# An antibody Fv against a TNase-like domain

One arginine in a loop of the target met three side chains of the starting antibody at once: an aspartate, a tyrosine and a leucine. It belonged to a TNase-like domain-containing protein from unclassified Candidatus Bathyarchaeota, and it sat in a site rich in charged residues.

Target sequence: MSMKKATPVEIMDGKSFRLRTDAIIILDGVEAPDKSTPAGQKARNKLAELVLNKKVEYETTQWTSMGQTKAVVTLEGVNINEKMNEFLASL

Starting heavy and light variable domains: VH: EVQLVQSGAEVKKPGASVKVSCKASGYTSTGNVSHWVRQAPGQGLEWIGGIDRNNGVAFYRRKFQGRVTMTADTSTSTVYMELSSLRSEDTAVYYCARFHRKLLALDYWGQGTLVTVSS VL: DVQVTQSPSSLSASVGDRVTITCRSSESLEDSEGYNALSWYLHKPGKAPQLLIYEASTRASGVPDRFSGSGSGTDFTLTISSLQPEDFATYYCQQGWDTPWTFGQGTKVEIK

Structure prediction before any mutation:
Amino acid sequence: MSMKKATPVEIMDGKSFRLRTDAIIILDGVEAPDKSTPAGQKARNKLAELVLNKKVEYETTQWTSMGQTKAVVTLEGVNINEKMNEFLASL
Amino acid sequence: EVQLVQSGAEVKKPGASVKVSCKASGYTSTGNVSHWVRQAPGQGLEWIGGIDRNNGVAFYRRKFQGRVTMTADTSTSTVYMELSSLRSEDTAVYYCARFHRKLLALDYWGQGTLVTVSS
Amino acid sequence: DVQVTQSPSSLSASVGDRVTITCRSSESLEDSEGYNALSWYLHKPGKAPQLLIYEASTRASGVPDRFSGSGSGTDFTLTISSLQPEDFATYYCQQGWDTPWTFGQGTKVEIK
């Protein structure tokens, strides 16, 4: 499947963001703490630092039963799923 | 009707800080991001950064990183931009504007705040 | 960074003239859904900028239909079909594709 290009316009939590179309993209393989916790806030803030309002590429790996997209997300060749896992491991 | 009302003009000396406010009225706070754009005399428009007033996440143009801080007060529907270590080249009209996530555009603008930095 | 460049930097025109301003982006502003993240603004001294066009060609609410936008990808145009006295201003294009968001240098439209 070819990569799609889009700009995240809202970060939902440490593993998911929203596109202009209201589609939710979930970083496949990333397990973020609940956004209401301090660690979850740090994770959300980190994902925002990496991708918010920046063009990303994503490739769908799975669809959820609720119609959300799980994906591998890259920005300028950098794997964002891996960057988030590195960050989460350092908490 | 959406309106963005900014604080009044400021005169500052080099090295000081300025804090400009932007109060939103006439709409709900759902999904709103406030951006800041400035225009120095005789120059074009320059984006500074923005803040999502719902979750408090701010993002800044690299040029201003370390000198700018944006904060939001949801109880008053007001965002603030503070620029420190002012220089004469920071003399400009500073605008706040609403970023519309679906349009990817700045659809409502404040009236602007003139900040003059003079020695 | 994504750069946008306007042409011309200034022009002189009379009321009733057709005016065309171009904006060229250093990379495509089109997403995978075909949305072009290119906006046009009108700016008069002492007033706030005003959104005219978004998504390259869609007029913002309340904008007269003499203003039209066209183009996709890297090349965009703002057209004023019949210039009115209130249209003498500086016009900016702006890309909303990738931060830092950048504006063109502006096009000043002056009375001849």

All structures and binding outcomes here were predicted by computation, and none was measured. Numbering runs sequentially along each chain rather than by an antibody scheme, and the binder's residues are marked heavy or light. Each mutant carried one change to the best design so far.

## Heavy CDR3 and the target's arginines

Heavy L104->H was predicted to weaken binding relative to the starting design. The leucine had rested against target R20, the loop arginine, whereas the histidine mutant could not be placed with confidence, so its contacts offered no explanation. Arginine has a hydrocarbon stem beneath its charged tip, which may have suited leucine better than a polar ring. Leucine stayed.

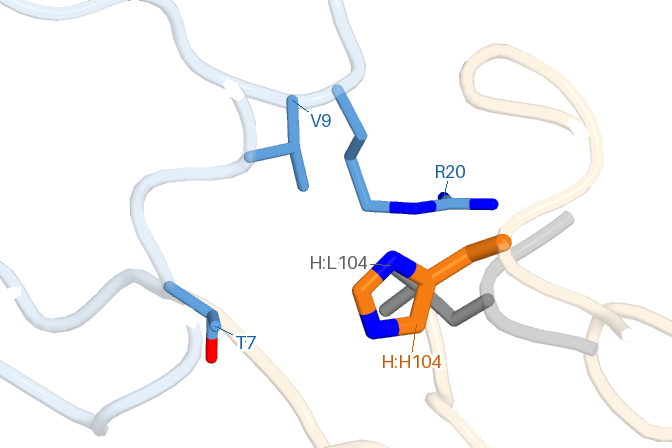
Heavy L104->H is shown near target T7, V9 and R20, with the old side chain gray, the new one orange and target residues blue. Throughout, dashed lines are the polar contacts of just the one model drawn; the text counts only contacts that most of the models share.

With heavy R101->D, predicted affinity increased greatly. Both side chains touched target V9, but the aspartate also formed a salt bridge with target R18. Replacing a positive charge with a negative one near that arginine probably drove the gain. Heavy CDR2 also engaged: its D52 met target L52, and its N55 and V57 reached target N45. This mutant became the best design so far.

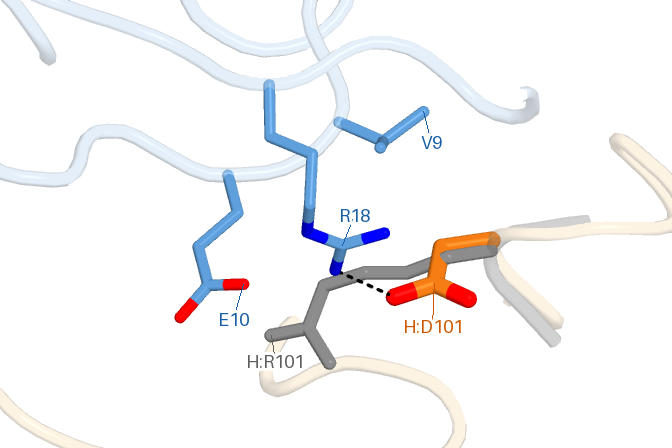
Heavy R101->D is shown with target V9, E10 and R18.

## Heavy CDR2 at the target helix

Heavy N55->I was predicted to stabilize the complex, and it was carried forward alongside heavy D101. The asparagine had hydrogen-bonded to target N45, while the isoleucine lay against neighboring R44. A surface hydrogen bond competes with water and often earns little, so covering the nonpolar part of an arginine may have been the better trade.

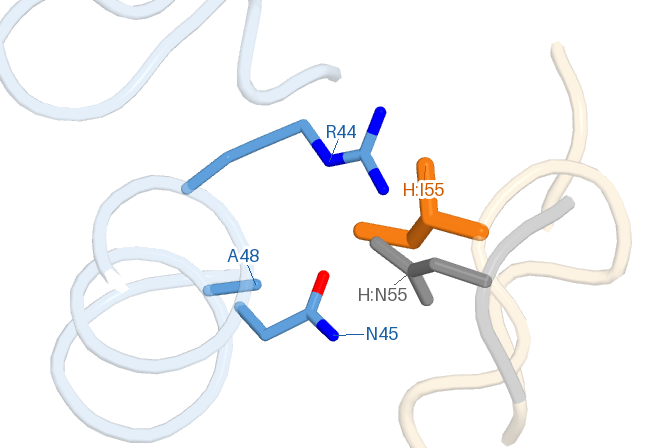
Heavy N55->I appears beside target R44, N45 and A48.

## The loops around target N53 and R20

Predicted binding was essentially unchanged by light W101->F, in CDR3. The tryptophan had only grazed target N53, and the smaller phenylalanine made fuller contact. Light D98 gained a contact with target K54, but light T99 lost a hydrogen bond to the backbone of target N53. These shifts may have cancelled, and the change was not kept.

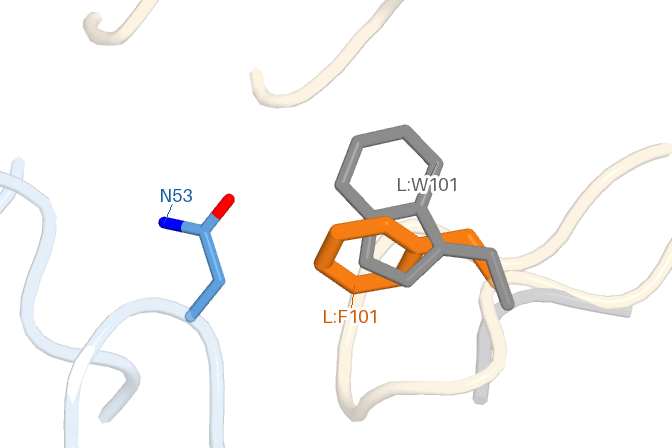
Light W101->F is drawn next to target N53.

Light D31->N, in CDR1, was predicted to destabilize the complex severely. The aspartate had formed a salt bridge with target R20. In the mutant the antibody took a different pose, with the asparagine against target W63 and hydrogen-bonded to the backbone of target T61. Because asparagine keeps nearly the shape of aspartate, the charge had probably helped hold the original pose. Aspartate was retained.

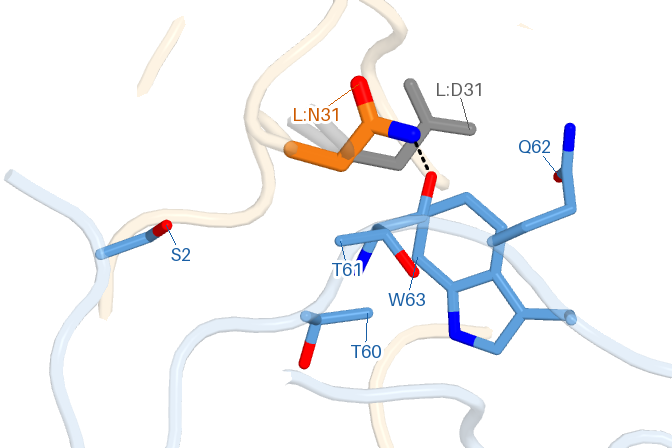
Light D31->N is shown near target T60, T61, Q62 and W63, with the old binder laid onto the new pose.

## The charged pair in heavy CDR3

Heavy K102->Q left predicted affinity about where it was and was not adopted. The lysine had paired with target D22 but also sat near the like charge of target R18. Glutamine only brushed target R20 and D22. Losing an attraction and a repulsion together may have balanced out, which is why a salt bridge should be read along with its neighbors.

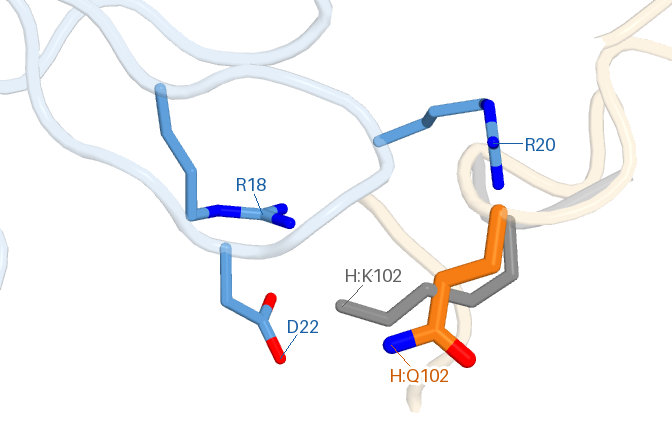
Heavy K102->Q appears among target R18, R20 and D22.

Predicted binding was reduced by heavy D101->Q. Glutamine preserved the contact with target V9 but gave up the salt bridge to target R18. Arginine, aspartate and glutamine had all reached V9 from this position, so the negative charge seemed to be what set aspartate apart. It remained in the design.

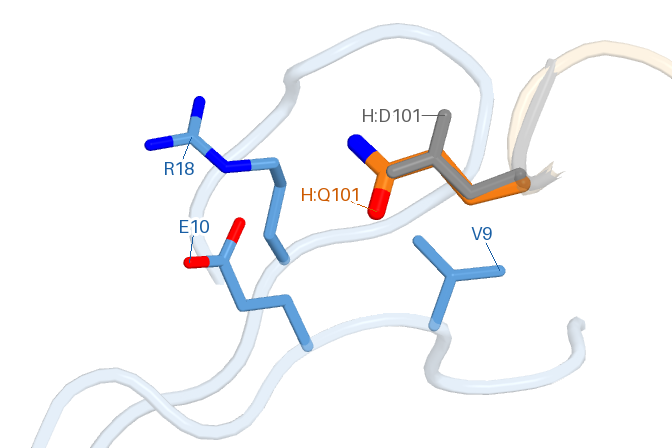
Heavy D101->Q is drawn with target V9, E10 and R18.

## The target helix and the loop beyond it

Light T99->I, in CDR3, was predicted to weaken binding and was set aside. Isoleucine kept the backbone-to-backbone hydrogen bond with target N53, but lost threonine's other bonds, to the N53 backbone and to target K54. Heavy F59 also lost touch with N53. Both side chains branch at the beta carbon, so the missing hydroxyl was a likely cause, and new packing against K54 did not make up for it.

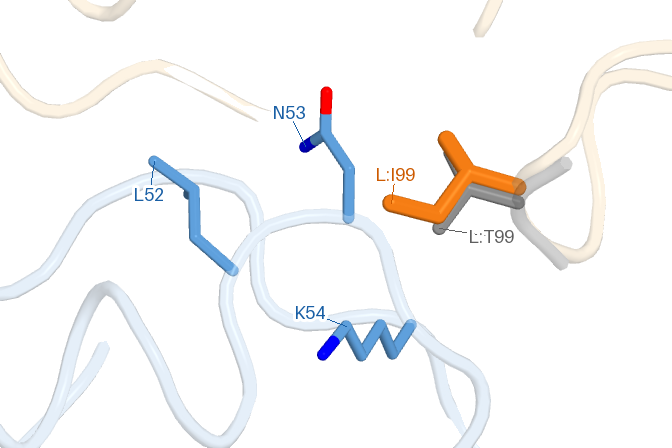
Light T99->I is shown beside target L52, N53 and K54.

Predicted affinity decreased with heavy V57->Y, in CDR2. Valine had sat against target N45 and A48, whereas tyrosine met A48 and E49. Nearby, heavy F59 came away from target L52 and N53, and heavy H35 lost its hydrogen bond to N53. The large ring may have pushed these neighbors off the surface, and it was not kept.

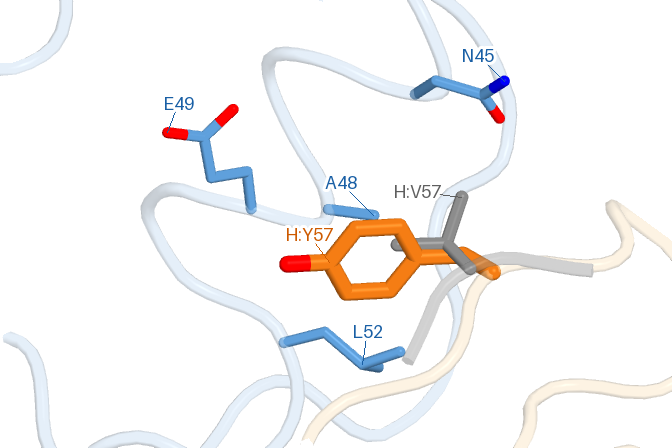
Heavy V57->Y appears with target N45, A48, E49 and L52.

Heavy V57->I made no appreciable difference to predicted binding. Isoleucine held on to target N45 and A48 and added E49, without the losses seen with tyrosine. The position apparently had room for one more carbon but gained little from it, so valine stayed.

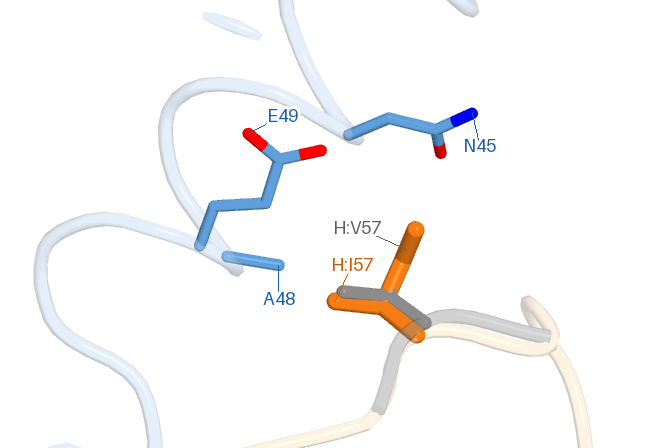
Heavy V57->I is drawn against target N45, A48 and E49.

## The light-chain loops

Light E27->H, in CDR1, was predicted to destabilize the complex and was dropped. Glutamate had formed a salt bridge with target K55, while histidine found no lasting partner. The disturbance spread: light D31 lost its bridge to target R20, light S32 its backbone-to-backbone bond with target K5, and light W97 its contact with target A6. New contacts, including a bridge from light E33 to target K4, did not compensate.

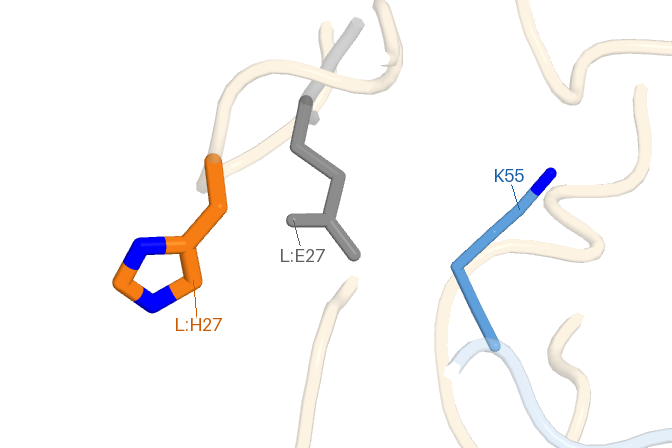
Light E27->H is shown with target K55.

After light T58->R, in CDR2, predicted binding was much the same. Neither threonine nor arginine made a persistent contact with the target, so the added charge presumably lay too far away to matter. The change was not carried forward.

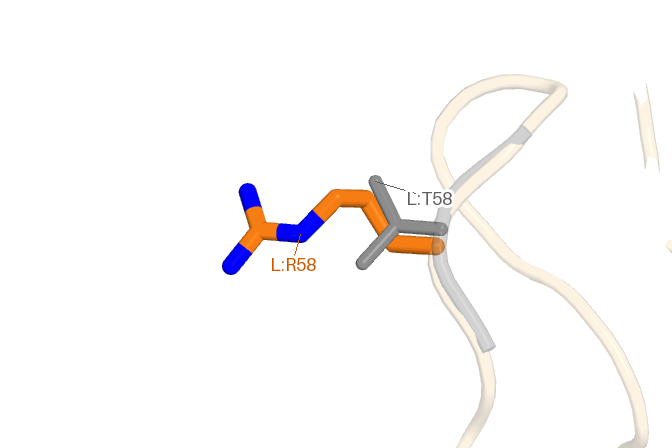
Light T58->R is shown with no target residue close enough to draw.

Light E27->D had little effect on predicted affinity. The shorter acid no longer bridged to target K55, so loss of that bridge alone could hardly explain the histidine result. Aspartate kept the negative charge and spared the neighboring contacts, either of which may have mattered more than the direct pairing. Glutamate remained.

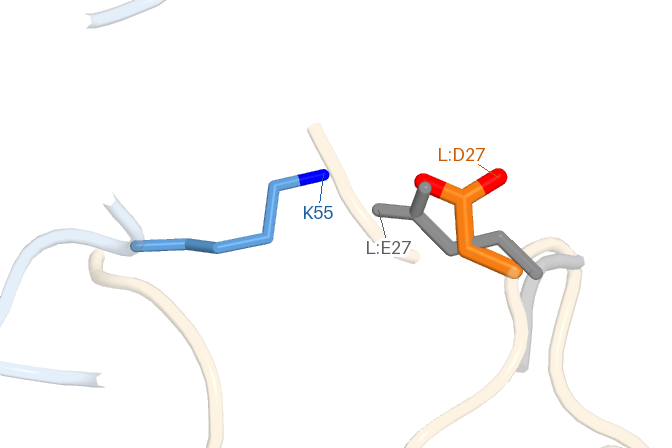
Light E27->D appears near target K55.

Light D98->Y, in CDR3, reduced predicted binding. It removed a negative charge close to target E76, but exchanged a hydrogen bond to the backbone of target K55 for a different bond to that lysine. Light E27 lost its bridge to K55, and light W97 and T99 lost backbone hydrogen bonds to target T7 and N53, respectively. The bulky ring probably unsettled the loop, and aspartate was kept.

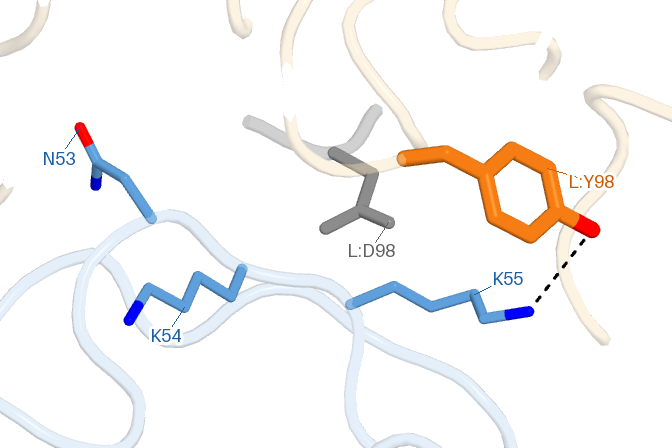
Light D98->Y is drawn beside target N53, K54 and K55.

Predicted affinity decreased sharply with light D31->Y, which was discarded. The bridge to target R20 disappeared, and tyrosine merely skimmed target K5. Light E27, S32 and W97 each lost a polar contact as well. With both a small amide and a large ring faring so poorly, the simplest inference was that this position needed its negative charge.

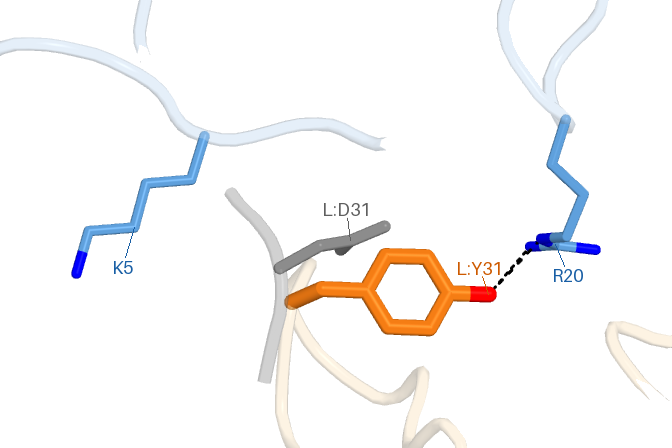
Light D31->Y is shown with target K5 and R20.

## Heavy CDR3 beside target D22

Heavy K102->D was predicted to weaken binding greatly, and lysine stayed. Aspartate lost the bridge to target D22 and scarcely reached target R20. Although light E55 gained a bridge to R20, heavy I55 left target R44, and light W97 and D98 lost hydrogen bonds. Since neutral glutamine had been tolerated, the likelier problem was a new negative charge near target D22 and heavy D101.

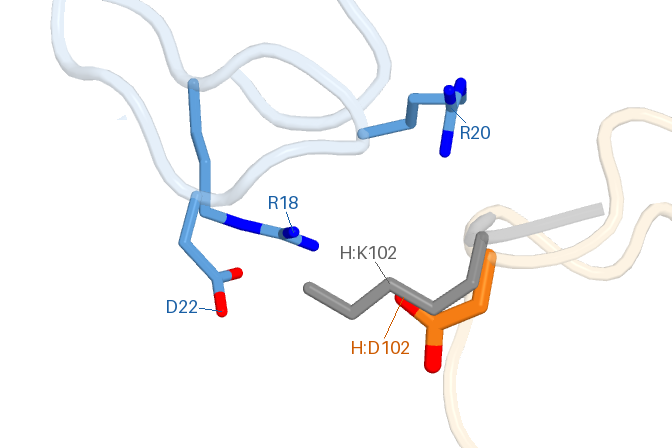
Heavy K102->D appears with target R18, R20 and D22.

## The whole interface

The best design overall carried heavy R101->D and heavy N55->I. Its predicted binding was greatly improved over the start, and its interface was modelled with confidence.

Final sequences: VH: EVQLVQSGAEVKKPGASVKVSCKASGYTSTGNVSHWVRQAPGQGLEWIGGIDRNIGVAFYRRKFQGRVTMTADTSTSTVYMELSSLRSEDTAVYYCARFHDKLLALDYWGQGTLVTVSS VL: DVQVTQSPSSLSASVGDRVTITCRSSESLEDSEGYNALSWYLHKPGKAPQLLIYEASTRASGVPDRFSGSGSGTDFTLTISSLQPEDFATYYCQQGWDTPWTFGQGTKVEIK

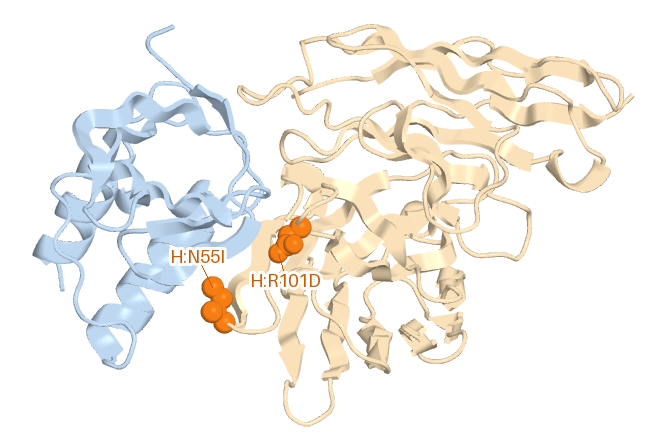
The final complex is shown with the target pale blue, the binder pale orange and the side chains that differ from the start as orange spheres.

Above all, the predictions favored an aspartate facing each of the site's two loop and strand arginines: light D31 for target R20, and heavy D101 for target R18. Along the target helix they favored modest, branched nonpolar side chains, with isoleucine at heavy 55 and valine or isoleucine at heavy 57. They also preferred leucine to histidine at heavy 104, beside target R20. At the target loop from N53 to K55, they favored the small hydrogen-bonding side chains of light D98 and T99.

There was some freedom elsewhere: either acid served at light 27, lysine or glutamine at heavy 102, and tryptophan or phenylalanine at light 101. The predictions argued against removing the charge at light 31 or heavy 101, placing an acid at heavy 102 or histidine at light 27, losing the hydroxyl at light 99, and putting a ring as large as tyrosine at heavy 57 or light 98.